Editing a three-helix minibinder against a bacterial RNA polymerase sigma factor

Target, a bacterial sigma factor or possibly one domain of it: MQASDAAPAAFEEALTPEIYSAAWRYCFYLCARREDSEDLLQDSLAHAMRKFAQLRDPGGFRAWLMAIVRTRFISGLRRRRPVEELAEDRISTGEDCSILSDALAVAMQQLPEPQRELLTLFYIEDLQLTELATVLGLSVSMVSQRLFRARRSLRRLLDAQAIYCGAGSAPEEL

Starting binder, 72 residues: NLERYEEMYEYGQETRERRRERRRQRREAREENGEVDEDDIEEDLVDEEDEGESDRIFLLIAALYEVYVLPA

The site on the target is mostly helical, with a hydrophobic stretch that includes L104, M108, L119, F122, Y123, I124, L154 and L158. Around it lie the basic R151 and R155, loops carrying C97 to L100 and D126 and Q128, and a patch around Y29. Every structure and binding outcome here is predicted from a modelled interface rather than measured. Each round edits the incumbent, meaning the best design so far, and is compared with it.

1. I61V+Y65G+Y68F underperforms in silico. In the binder's third helix, I61 rests on target Y123, Y68 lies against Y29 and T120, and Y65 only grazes I124. The variant cannot be placed on the target with confidence. Each edit removes atoms, and glycine tends to destabilize helices, so lost packing or a looser helix could be responsible, but no single edit can be blamed. The starting design stays.

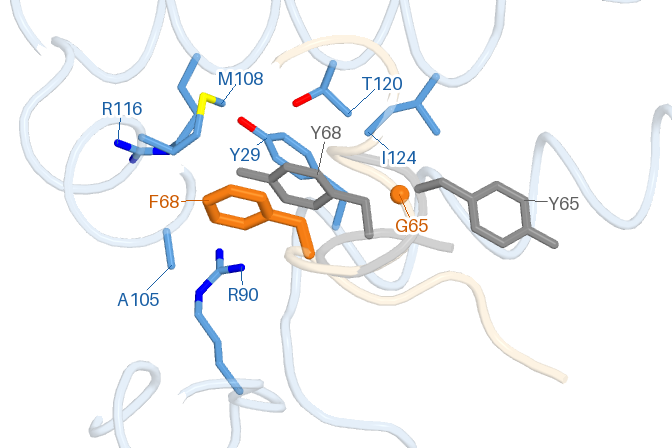
Binder edits Y65G and Y68F near target Y29, T120 and I124, with old side chains in gray, new ones in orange and target residues in blue. The close-ups each come from a single predicted structure, whose polar contacts are dashed; the description keeps to bonds found in a majority of the models.

2. R56A+A72D leaves predicted affinity about level. Binder R56, in helix 3, forms a salt bridge with target D159 but also presses against the like-charged R155, whereas alanine just brushes L158. At the binder's tail, A72 skims W24, R25 and F28, and aspartate finds no lasting partner. Perhaps the arginine's attraction and repulsion roughly cancel. Neither edit is kept.

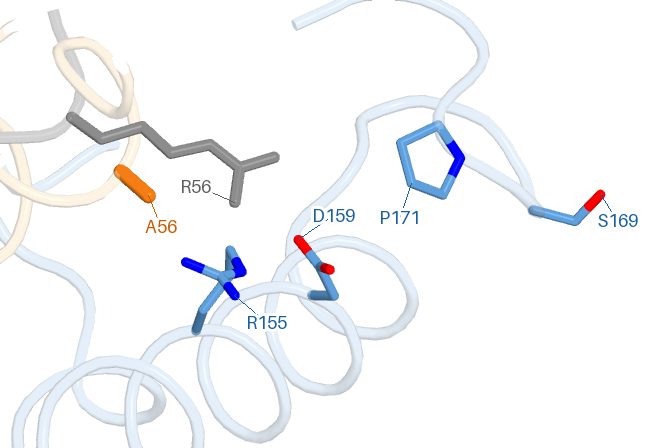
R56A with target R155 and D159.

3. Y5L weakens predicted binding. Binder Y5, early in helix 1, makes only glancing contact with target S98 and I99, yet the leucine variant has no reliable docked position. So light a contact does not explain the result. The tyrosine stays.

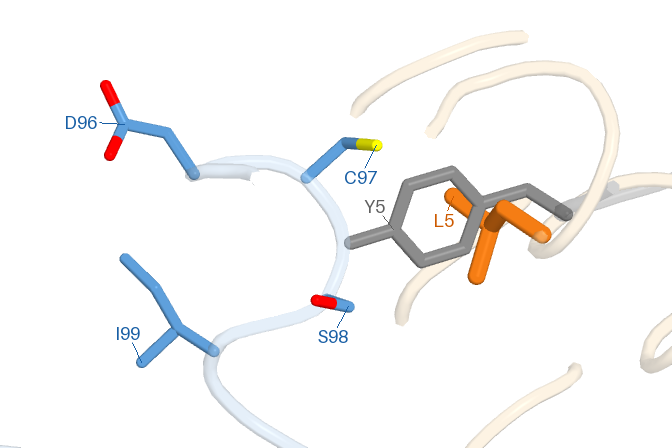
Y5L, overlaid on the earlier design's pose, beside target S98 and I99.

4. D50F makes little difference to the modelled interface's quality. Binder D50, in helix 2, hydrogen-bonds to target Y123 and pairs with R151. Phenylalanine trades those polar links for packing on F122 and Y123. The binder also shifts, gaining hydrogen bonds around target L127 to T130 while losing contact between its L59 and target L100. The gains seem to offset the losses, and D50 is retained.

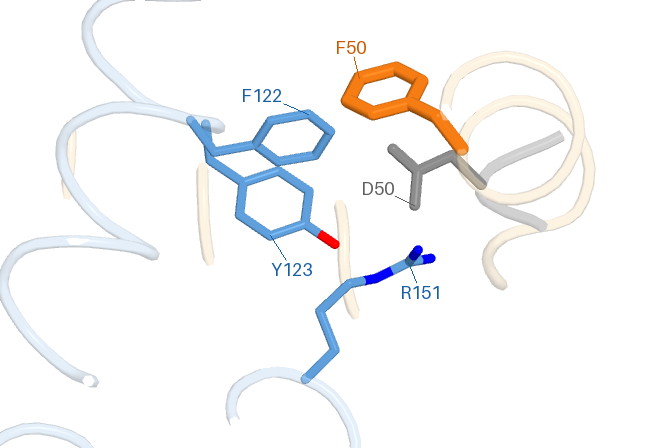
D50F with target F122, Y123 and R151.

5. E43D is expected to hurt. From helix 2, binder E43 lies against target Q128 and L129 and hydrogen-bonds to the L129 backbone. With aspartate, the model gives no trustworthy complex. The charge is unchanged but the side chain is one carbon shorter, which suggests that reach matters here. The edit is dropped.

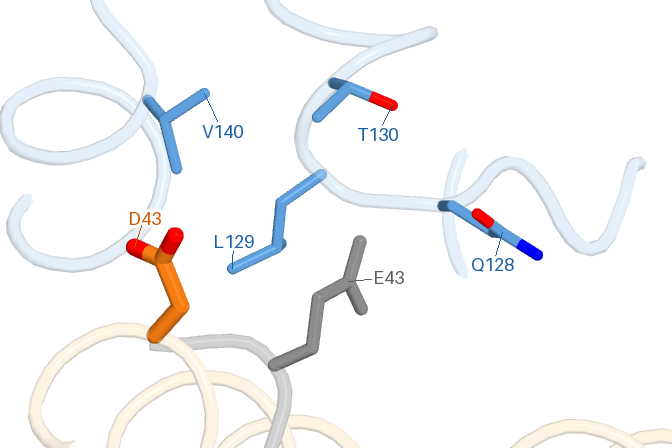
E43D, overlaid on the earlier design's pose, near target Q128, L129 and T130.

6. With R56F, predicted affinity rises. The binder gives up its salt bridge to target D159 and its like-charge approach to R155, and the new ring settles against L154, R155 and L158. Binder E49 and Y68 also pick up contacts. Since alanine in round 2 removed the charge with no net gain, the benefit probably comes from covering this largely nonpolar patch. This variant becomes the incumbent.

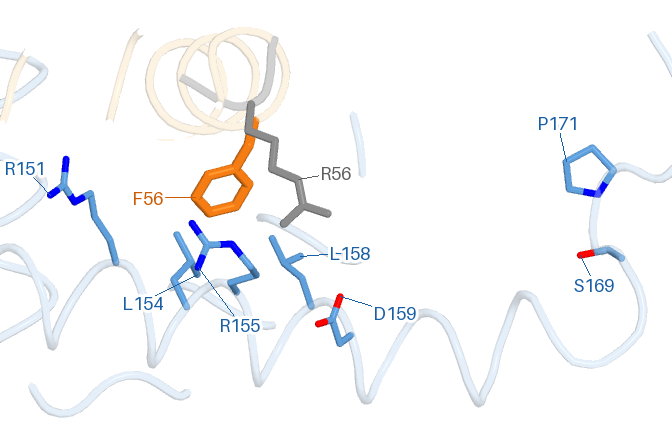
R56F among target L154, R155, L158 and D159.

7. F56H+L64M makes the modelled interface deteriorate. The smaller, more polar histidine loses the packing on target L154 and L158 and scarcely meets R155. Binder L64, in helix 3, already touches target M108, T120 and I124, and methionine extends this to L104, L119 and Y123. Meanwhile, binder Y11 and Y68 lose contacts. Losing the phenylalanine is a plausible cause, though the pairing leaves methionine's own effect unknown. Both edits are discarded.

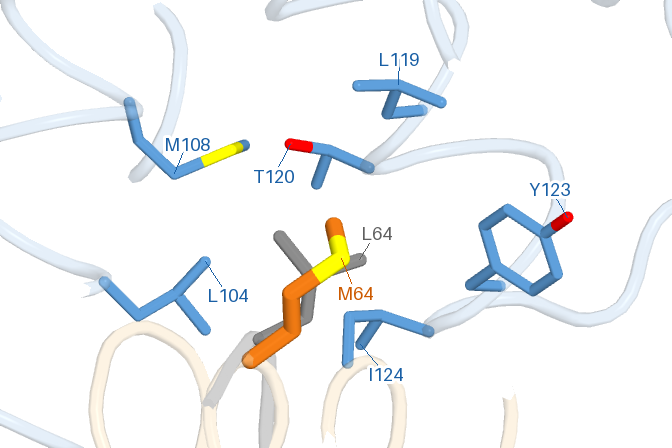
L64M among target L104, M108, L119, T120, Y123 and I124.

8. Y11F outperforms the incumbent in silico. In helix 1, binder Y11 leans on target I124 and hydrogen-bonds to its backbone. Phenylalanine keeps the packing without that bond, and a salt bridge appears between binder R4 and target D96. Partly burying a hydroxyl may cost more than its hydrogen bond repays. F11 is carried forward.

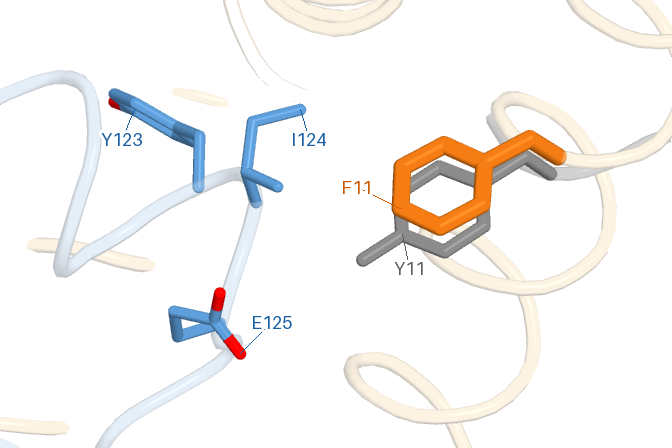
Y11F beside target Y123, I124 and E125.

9. Predicted binding holds steady with D39N. Either side chain, in the binder's second helix, sits against target T130 and V140, so a negative charge seems unnecessary there. The bridge from binder R4 to target D96 disappears without an evident net cost. The incumbent keeps D39.

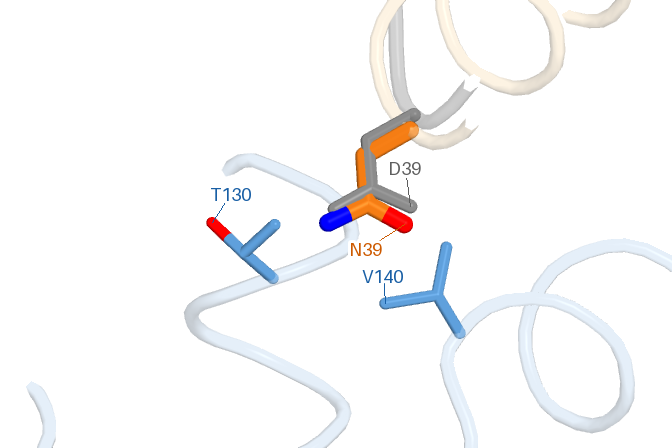
D39N with target T130 and V140.

10. E43Q+E49I gives stronger predicted binding. Binder Q43 preserves the glutamate's contacts with target Q128 and L129, including the backbone hydrogen bond, consistent with length mattering more than charge. Further along helix 2, I49 touches target F148 as E49 did, but offers the ring a nonpolar partner. Elsewhere, binder R26 gains a hydrogen bond to target Q128, while R4 loses its bridge to D96. Shedding negative charges at packed positions may help, but the credit cannot be divided. Both edits join the incumbent.

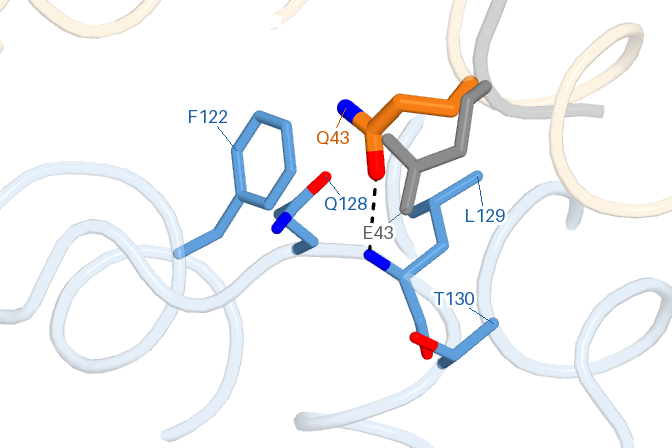
E43Q near target F122, Q128, L129 and T130.

11. I57T sends predicted affinity sharply down. Binder I57, in helix 3, packs against target Y123, and with threonine no convincing binding arrangement emerges. A smaller side chain bearing a hydroxyl is probably a poor match for this hydrophobic part of the interface. The isoleucine remains.

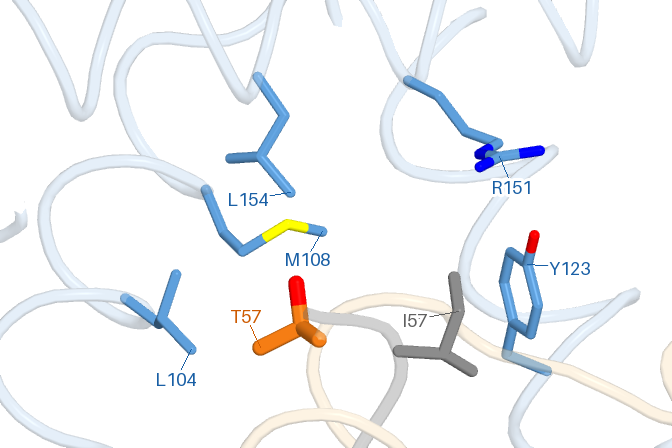
I57T, overlaid on the earlier design's pose, near target Y123, R151 and L154.

12. R22L+L70N underperforms by a wide margin in silico. Binder R22, in helix 1, forms a salt bridge with target D126 and lies along Q128, while L70 in the tail has no consistent target contact. The variant's position on the target is uncertain. The likelier culprit is leucine's inability to pair with D126, although L70N could disturb the binder itself. Neither is adopted.

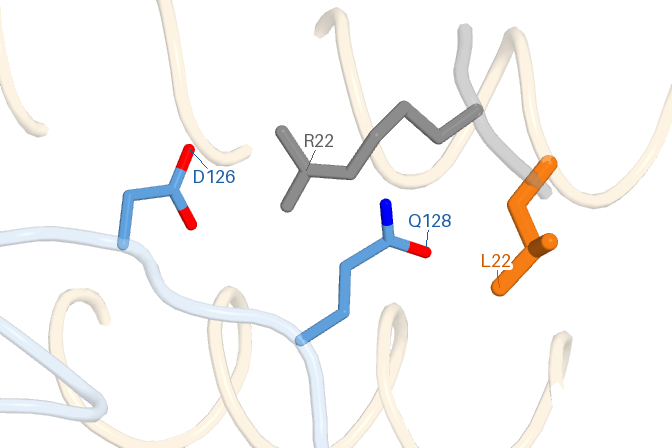
R22L, overlaid on the earlier design's pose, beside target D126 and Q128.

13. E42L is expected neither to help nor to hurt. Binder E42, in helix 2, contacts target L129 and V140 and hydrogen-bonds to S144. Leucine only brushes these residues and S141. The glutamate's contacts therefore look dispensable, but leucine offers no net advantage, so E42 stays.

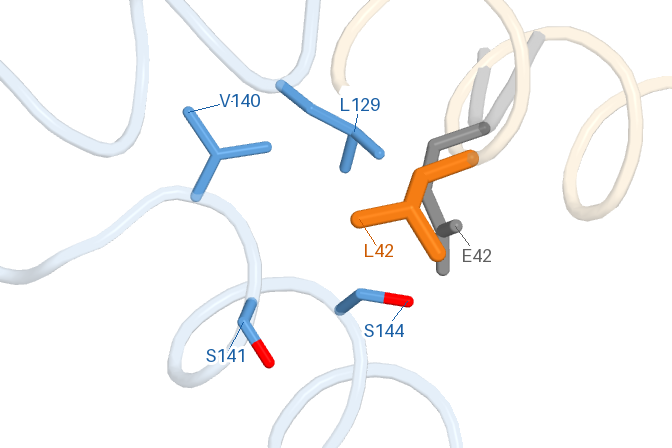
E42L with target L129, V140, S141 and S144.

14. The modelled interface improves with E53D+E66Q+V67M. In the incumbent, binder E53 (in a loop) and V67 (in helix 3) have no stable target partners, and E66 only skims target C97 and S98. Now D53 forms a salt bridge with R155, Q66 rests on S98 and hydrogen-bonds to the I99 backbone, and M67 reaches M108 and Q109. Binder M8, L60 and V69 gain packing, while Y68 loses some. Each edit could contribute: aspartate complements a basic residue, an amide can donate a hydrogen bond, and methionine has more reach than valine. None is tested alone, and all three are kept.

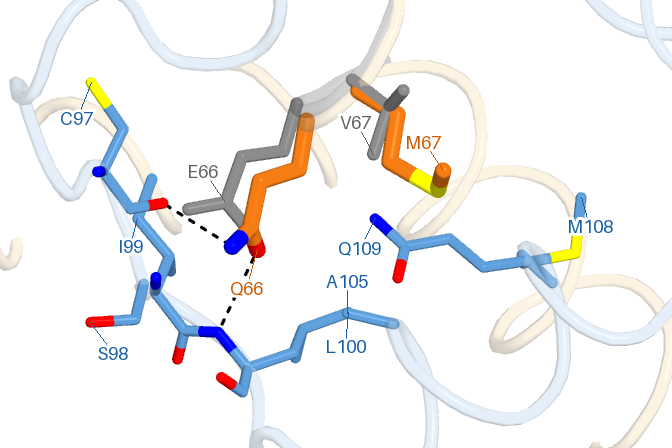
E66Q and V67M near target S98, I99, M108 and Q109.

15. R19Q leaves predicted affinity essentially unchanged. Binder R19, in helix 1, packs along target F122 and Y123, hydrogen-bonds to the F122 backbone and pairs with D126. Glutamine keeps only faint contact with them. Binder V46 and Q66 gain packing, and the neighbouring arginines may suffice for D126, which could explain the tolerance. R19 is retained.

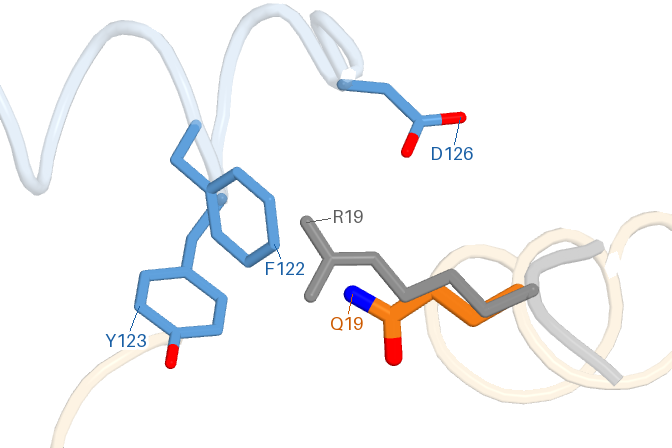
R19Q with target F122, Y123 and D126.

The best design overall comes from round 14 and carries Y11F+E43Q+E49I+E53D+R56F+E66Q+V67M. Its interface is confidently modelled, and its predicted binding is far stronger than the starting design's.

Final binder: NLERYEEMYEFGQETRERRRERRRQRREAREENGEVDEDDIEQDLVDEIDEGDSDFIFLLIAALYQMYVLPA

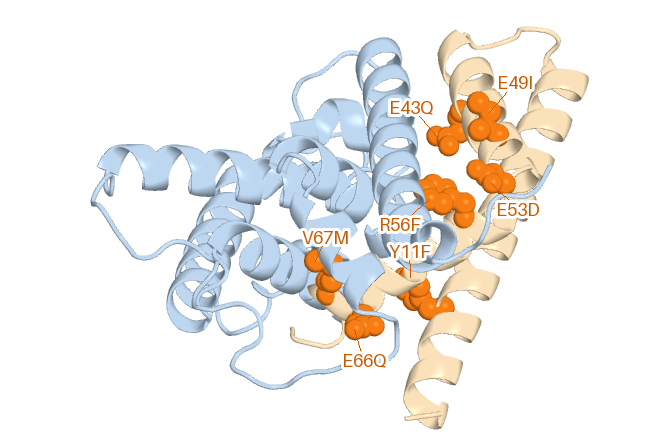
The whole final complex, with the target in pale blue, the binder in pale orange and side chains that differ from the start as orange spheres.

The predictions favor a binder that lays a hydrophobic third helix along this target. Binder F56 covers target L154 and L158, I57 and I61 meet Y123, and L60, L64 and M67 gather around M108. The clearest single-edit evidence supports phenylalanine at 56, isoleucine at 57 and, in helix 1, phenylalanine at 11 against target I124.

Around that core, the models favor polar side chains that reach their partners: glutamine at binder 43 for the target L129 backbone and, on evidence from combined edits only, arginine at 22 for D126, aspartate at 53 for R155 and glutamine at 66 for the I99 backbone. Binder positions 19, 39, 42 and 50 tolerate the replacements tried, despite their contacts.

The changes to avoid, by these predictions, are a small polar residue at binder 57, a shortened side chain at 43, leucine in place of Y5, and trimming 61, 65 and 68 together. Histidine at 56 and loss of R22 are also suspect, though each is seen only alongside another edit.